# Nanobody recognition of histidinol-phosphate aminotransferase 2

The target was histidinol-phosphate aminotransferase 2 from Pseudomonadota, possibly a single domain of it: MQDTEYLEEGRRLNESGMLQLQEGFRELGLGWIPSKGNFICVDLGQVAAPVFQGLLREGVIVRPVANYGMPNHLRITIGLPAENSRFLEALAKVLARG

The starting nanobody, numbered sequentially along its chain, was: QVQLVESGGGLVQPGGSLRLSCAASGSIADIRVMGWYRQAPGKQRELVAHIFSGGLTVYADSVKGRFTISRDNAKNTVYLQMNSLKPEDTAVYYCNERTSPPGTPIFSKEGATESWGQGTQVTVSS

Computed backbone of the complex, before any changes:
């Protein structure tokens, strides 16, 4: 059984979520590494570990990638629009603290 | 150089509302974020809300759902609508802006400048 409508809707949500996250990163002056998967790696321009911990305190779980030689990056799973917005708000809050 | 002028503070009863305004002038082209901080007597200054040039907003947990930050780009003015005010909201409210070079991390210290308003008193008391 093929569910092409279900697969196509998932592809559209992933595409729009990728654009949403990229626009948020652009607003914050951050770089990113694009992907064709359901994730994006943001370049924080600073060591990611304190930002990762700050995001955890805000209830946002992301994936550190320092073990791949990328200590300034975080891997972000693309979610629903509200989840992406919650992540961006938390990231902006954590970065503002310092 | 950016200059910030706040207005709208005052005395209000618990449960009431106030609207703060902050008008920016001067070298405003590179402002990346504007916002509000507050400081109660004997306390450290704390973030209330930010609004970024592209529309992203951030709120302190203590005000989320009660306060709304907004921006009128034509007037270079940021507003803070404060509803359901509590005595704990009593503080001097300061407008803040942050300017940084385009394409750089907005909160990096290199090349960034901040300006602060003079503060406006908000008192919530019966």
């Amino acid at each position: 059984m093929q569910d092409t409508e279900y697969l196509e809707e998932g592809r559209r949500l992933n595409e729009s979520g990728m654009l949403q996250l990229q626009e948020g990163f652009r607003e914050l002056g951050l770089g990113w590494i694009p992907s064709k998967g359901n994730f994006i790696c943001v370049d924080l321009g600073q060591v990611a570990a304190p930002v990762f911990q700050g995001l955890l305190r805000e209830g946002v779980i992301v994936r550190p990638v320092a073990n791949y030689g990328m200590p300034n990056h975080l891997r972000i799973t693309i979610g629903l629009p509200a989840e992406n917005s919650r992540f961006l708000e938390a990231l902006a809050k954590v970065l503002a603290r310092g | 150089q950016v200059q910030l002028v706040e207005s709208g503070g005052g005395l209000v009863q618990p449960g009431g509302s106030l609207r703060l305004s902050c008008a920016a002038s001067g070298s405003i082209a590179d402002i990346r974020v504007m916002g509000w901080y507050r400081q109660a007597p004997g306390k450290q200054r704390e973030l209330v809300a930010h609004i970024f040039s592209g529309g992203l907003t951030v709120y302190a947990d203590s005000v989320k759902g009660r306060f709304t930050i907004s921006r009128d780009n034509a007037k270079n003015t940021v507003y803070l609508q404060m509803n359901s005010l509590k005595p704990e909201d009593t503080a001097v409210y300061y407008c803040n802006e942050r300017t940084s070079p385009p394409g750089t991390p907005i909160f990096s210290k290199e090349g960034a400048t901040e300006s602060w308003g003079q503060g406006t008193q908000v008192t919530v008391s019966s």

All structures and binding effects were predicted by computation, and none was measured.

## The CDR2 and CDR3 loops

The first step combined G54R+G55V+I106L, and the variant was expected to bind more tightly than the starting design. Arg54 and Val55 kept the backbone hydrogen bonds that the glycines had made to the target's Glu27. Arg54 also lay against target Glu23 and Glu27, forming a salt bridge with the former, while Leu106 met target Leu28 just as isoleucine had. A positive charge plausibly suited this acidic patch, but no mutation could be credited alone. All three entered the baseline, the best design so far.

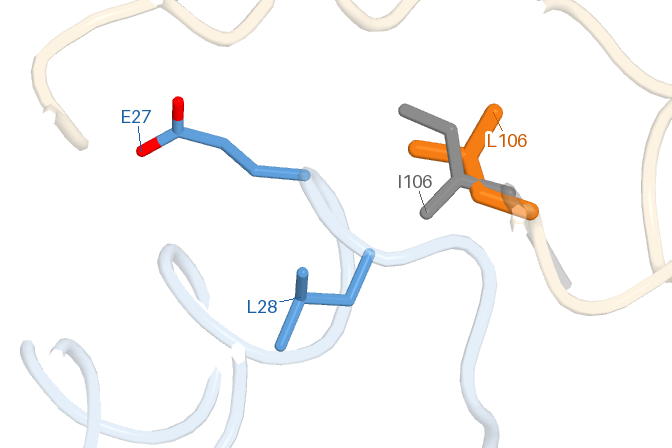
I106L is shown beside target Glu27 and Leu28, with the old side chain gray, the new one orange and the target's residues blue. Only one of the repeated predictions is pictured each time, with dashes for its possible hydrogen bonds; the text goes by what most predictions agree on, which may be fewer bonds.

With F107V in place, the binder was predicted to bind far worse. Phe107 of CDR3 had rested on the target's Leu95 and Ala96, and the variant could not be placed reliably on the target. Valine was probably too short to cover this nonpolar surface, and Phe107 stayed.

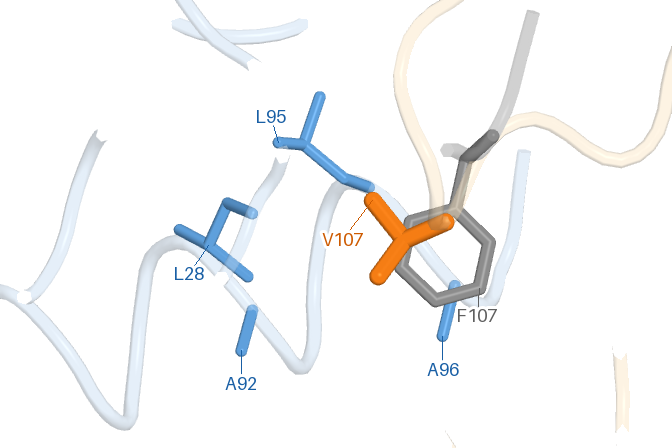
F107V is shown with target Leu28, Ala92, Leu95 and Ala96.

With L56E, the computed affinity fell steeply. Leu56 of CDR2 had touched the target's Leu28, Leu88 and Glu89, whereas the variant had no dependable binding geometry. A carboxylate would presumably be unwelcome between two leucines and another acid. The mutation was dropped.

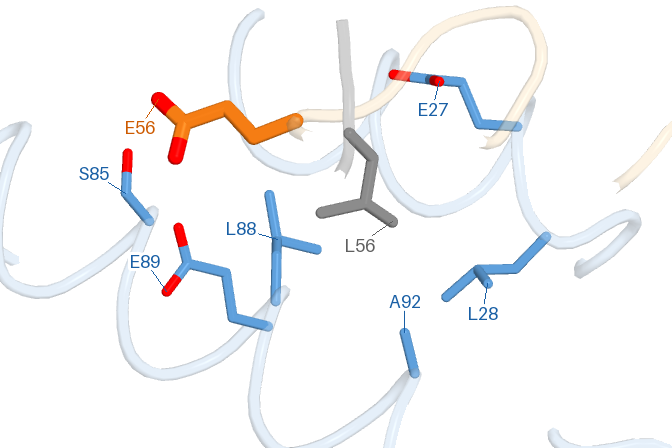
L56E is laid onto the earlier design's pose, near target Leu28, Leu88 and Glu89.

## The framework edge and CDR2

Against the target, the H50L variant performed better than the baseline in the predictions. Histidine and leucine alike only grazed the target's Ala96, so local contacts did not explain the gain. Elsewhere, the binder's Arg32 acquired a hydrogen bond to the backbone of target Glu27, and Leu56 traded contact with target Glu89 for Glu27. Leu50 was carried forward.

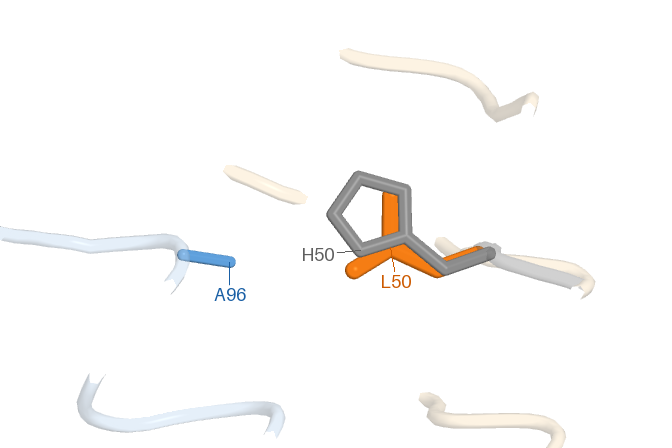
H50L is shown beside target Ala96.

The binder was next changed by L56F, with no net effect on predicted binding. The ring kept leucine's contacts with target Leu28 and Leu88 and reached Glu89 and Ala92. However, binder positions 55 and 56 both lost their backbone hydrogen bonds to target Glu27, although Ser53 gained a hydrogen bond there. Broader packing may have been offset by poorer backbone anchoring, and Leu56 remained.

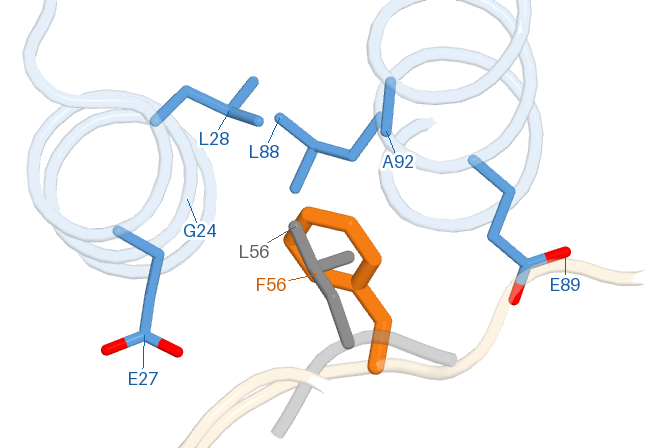
L56F is shown among target Glu27, Leu28, Leu88, Glu89 and Ala92.

After R54K, the modelled affinity held. Lysine preserved the salt bridge to target Glu23 and both the packing and the backbone hydrogen bond at Glu27, giving up only the packing against Glu23. The two long, basic side chains appeared interchangeable, and the baseline kept Arg54.

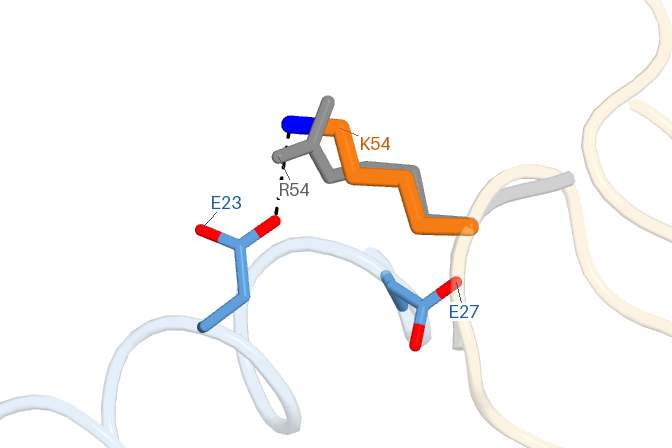
R54K is shown with target Glu23 and Glu27.

The F52L variant was expected to bind less tightly than the baseline. Phe52 had spanned the target's Glu27, Leu28 and Ala92, but leucine reached only Leu28. The binder's Arg54 also lost its salt bridge to target Glu23 and its backbone hydrogen bond to Glu27. The ring seemed to bridge two helical stretches of the target in a way the smaller side chain could not, and it was retained.

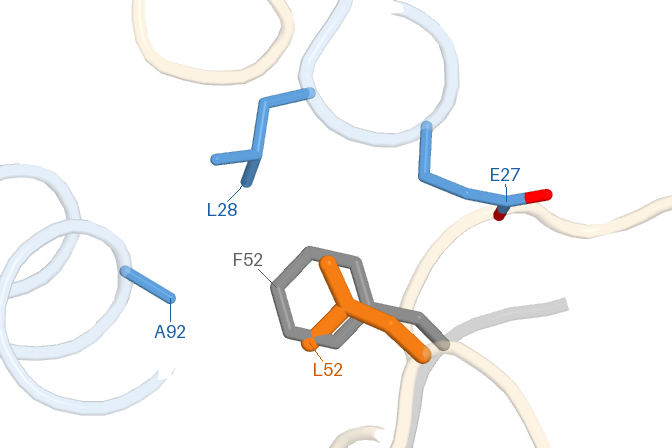
F52L is shown with target Glu27, Leu28 and Ala92.

With L56P in place, the binder was predicted to bind far better. Leucine had contacted target Glu27, Leu28 and Leu88, with a backbone hydrogen bond to Glu27. Proline, which has no amide hydrogen to donate, gave up that bond and sat against Ser85, Leu88 and Glu89 of the target. Its neighbour Val55 now settled onto target Gly24, Glu27 and Leu28. The ring's restricted backbone probably shaped the loop so that each residue faced its own helix. This variant became the baseline.

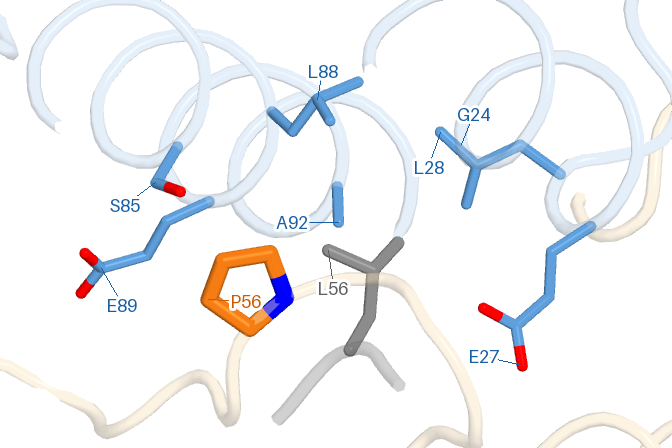
L56P is shown among target Gly24, Glu27, Leu28, Ser85, Leu88 and Glu89.

With R32S+L50Y+F52E, the computed affinity fell sharply. Arg32 had hydrogen-bonded to the backbone of target Arg26 and Glu27, Leu50 had brushed Ala96, and Phe52 had covered Glu27, Leu28 and Ala92. No trustworthy complex emerged for the variant. Replacing the ring with an acid beside target Glu27 was a plausible cause, though the three effects could not be separated. None of the mutations was kept.

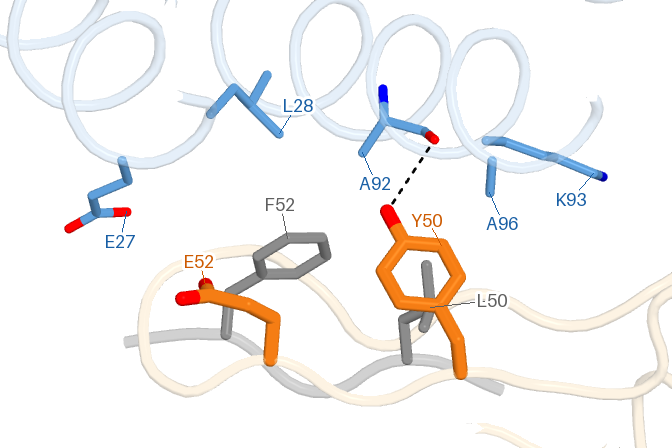
F52E and L50Y are shown with target Glu27, Leu28, Ala92, Lys93 and Ala96.

## Loop contacts along the target's helices

Against the target, the P56V variant performed far worse than the baseline in the predictions. Of proline's three target partners, valine retained only Glu89. The binder's Val55 slipped off target Gly24 and Leu28, and Ser53 lost a backbone hydrogen bond to Glu27. Because valine is also small and nonpolar, the result suggested that proline's value lay in its backbone geometry. Pro56 stayed.

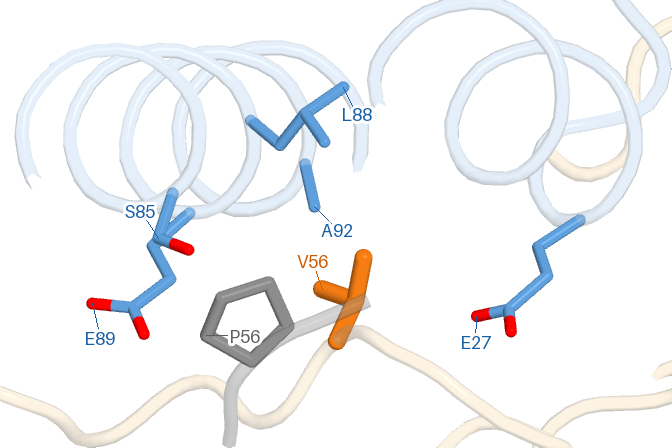
P56V is shown with target Glu27, Ser85, Leu88, Glu89 and Ala92.

The next step introduced R54L, and no net change in predicted binding followed. In this baseline, Arg54 lay against target Glu27 without a salt bridge to Glu23. Leucine leaned on Glu23 instead and preserved the backbone hydrogen bond to Glu27. Positive charge therefore seemed dispensable here, although Arg54 was left in place.

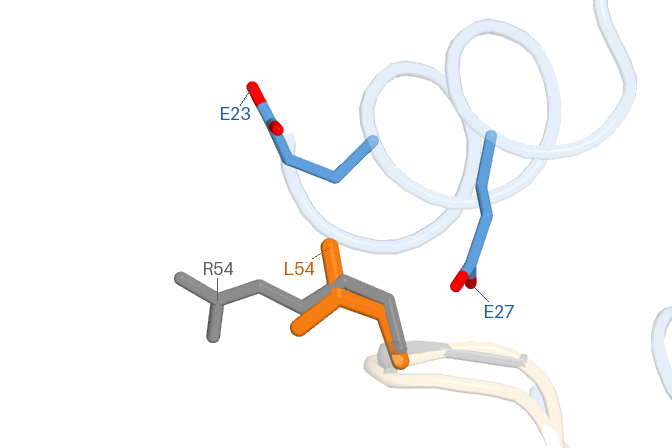
R54L is shown beside target Glu23 and Glu27.

As a result of V55M+P56Q+P105Q, the modelled affinity decreased greatly. Met55 kept valine's packing and reached target Leu88, but lost the backbone hydrogen bond to Glu27. Gln56 exchanged proline's packing for a hydrogen bond to the backbone of target Ser85, while Gln105 stayed on target Leu30 and added a main-chain hydrogen bond with Gly29. The new bonds apparently did not repay the losses. Removing Pro56 may have contributed, but was not isolated here, and the set was discarded.

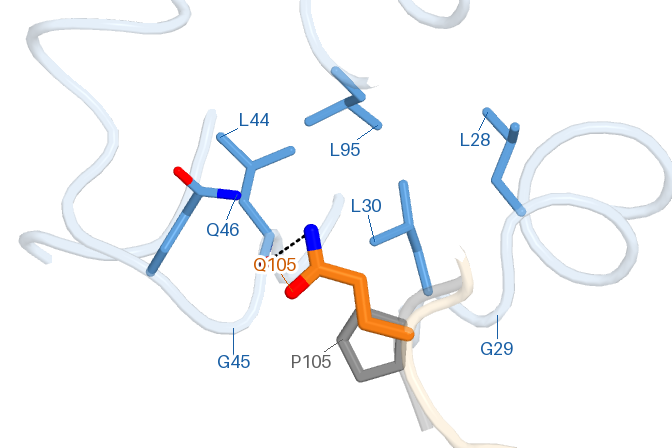
P105Q is shown near target Leu28, Gly29, Leu30, Leu44 and Gly45.

The F52S variant was expected to bind less tightly than the baseline. Serine still touched target Glu27 and formed a hydrogen bond with it, but lost the ring's contacts with Leu28 and Ala92. As with leucine at this position, the likely cost was the missing bridge between helices. Phe52 was kept.

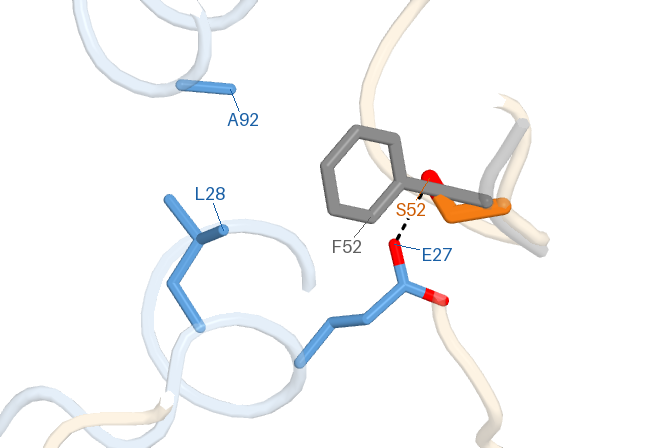
F52S is shown with target Glu27, Leu28 and Ala92.

With L50F in place, the binder was predicted to bind about as well as before. Phenylalanine, like leucine, made only glancing contact with target Ala96. The binder's Tyr37 and Leu47 picked up contacts with that alanine, to no evident benefit. This peripheral position seemed to accept either nonpolar side chain, and Leu50 remained.

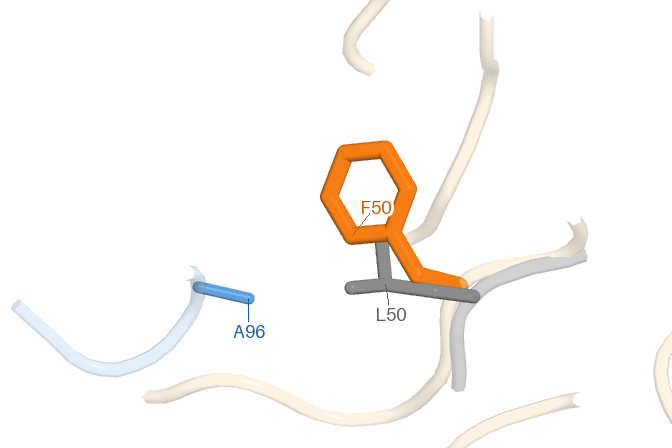
L50F is shown beside target Ala96.

## The CDR2 turn and the CDR3 rim

With V55A, the computed affinity fell a long way. Alanine maintained the backbone hydrogen bond to target Glu27 but lost valine's packing against Gly24, Glu27 and Leu28. A glycine leaves a hollow on a helix surface, and valine's branched side chain probably filled the one at target Gly24. The baseline kept Val55.

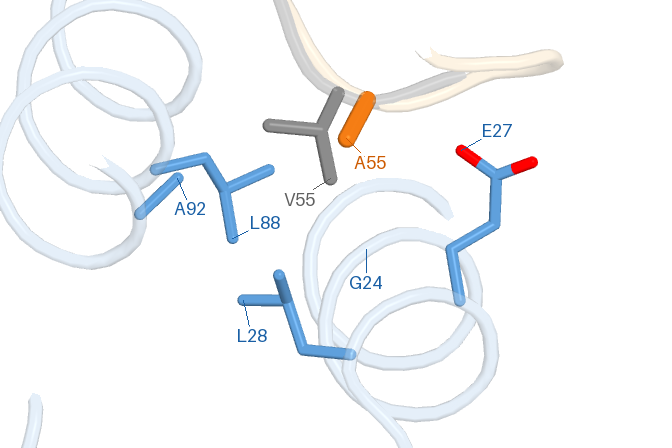
V55A is shown among target Gly24, Glu27, Leu28, Leu88 and Ala92.

Against the target, the P56L+V58N+P105S variant was predicted to perform far worse than the baseline. Pro56 had rested on target Ser85, Leu88 and Glu89, Val58 on Glu89 and Lys93, and Pro105 on Leu30. The variant's placement was too uncertain to assign contacts. Losing two prolines and a nonpolar valine may have loosened both loops, but the individual contributions were unknown. The baseline was unchanged.

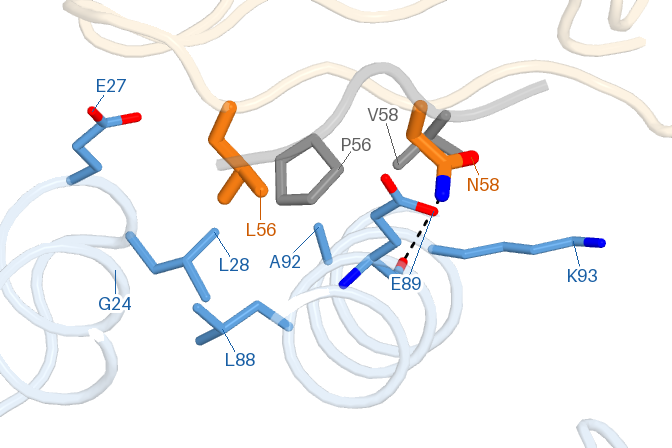
P56L and V58N are shown with target Leu28, Leu88, Glu89, Ala92 and Lys93.

The binder was then changed by V55G, and severe impairment of predicted binding followed. Where valine had engaged target Gly24, Glu27 and Leu28, glycine made no lasting contact. The binder's Ser53 and Arg54 also lost their backbone hydrogen bonds to target Glu27, and Pro56 left target Ser85. Added flexibility probably compounded the packing loss already seen with alanine. Val55 stayed.

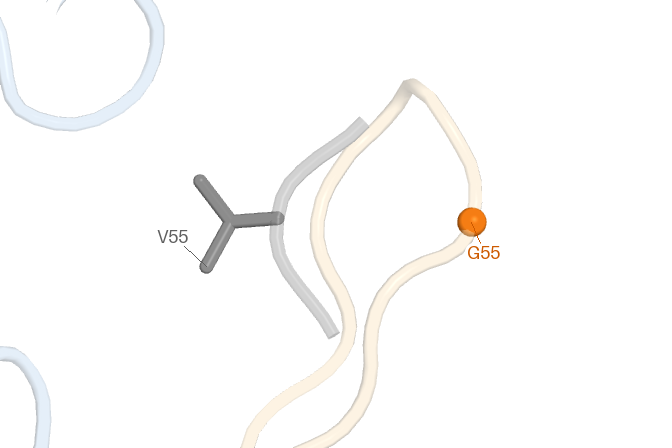
V55G is shown with the old binder laid onto the new pose, where no target residue is close enough to be drawn.

After G103T, the modelled affinity held. Both glycine and threonine scarcely reached the target's Gly29, which suggested that this CDR3 position had room for a side chain but little use for one. The mutation was not adopted.

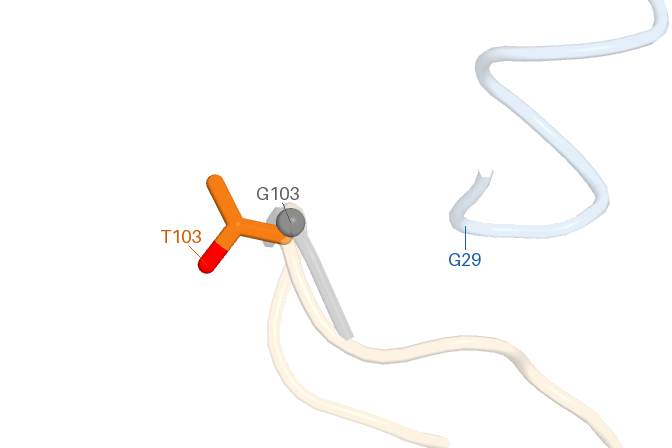
G103T is shown beside target Gly29.

## The interface as a whole

The best design carried H50L+G54R+G55V+L56P+I106L. Its interface was modelled with confidence, and it was predicted to bind far better than the starting nanobody.

Its sequence was: QVQLVESGGGLVQPGGSLRLSCAASGSIADIRVMGWYRQAPGKQRELVALIFSRVPTVYADSVKGRFTISRDNAKNTVYLQMNSLKPEDTAVYYCNERTSPPGTPLFSKEGATESWGQGTQVTVSS

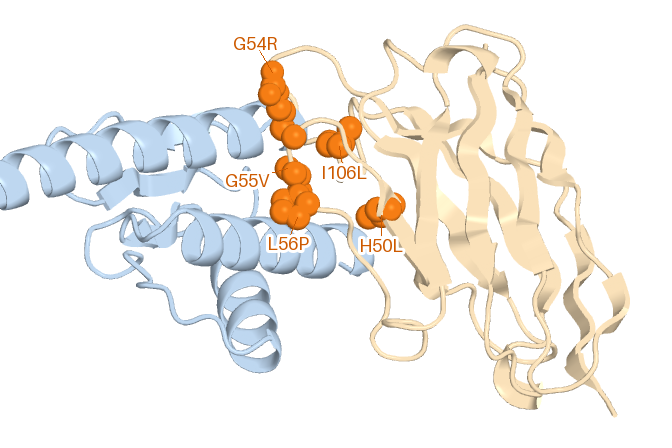
The final complex is shown with the target pale blue, the binder pale orange and the side chains that differ from the start as orange spheres.

The predictions favored a binder that covered the target's helical surface around Leu28, Leu88 and Ala92 with well-fitted nonpolar groups, while making backbone hydrogen bonds to Glu27 and Leu28. The binder positions that carried this interface called for an aromatic ring at 52, a branched nonpolar side chain at 55, proline at 56, and a large nonpolar ring at 107 against target Leu95 and Ala96.

The margins were more permissive: binder position 50 accepted leucine or phenylalanine, 54 accepted arginine, lysine or leucine, and 103 accepted glycine or threonine. The predictions disfavored shrinking residues 52, 55 or 107, replacing Pro56, placing an acid among the target's leucines, and trading close packing for an extra hydrogen bond.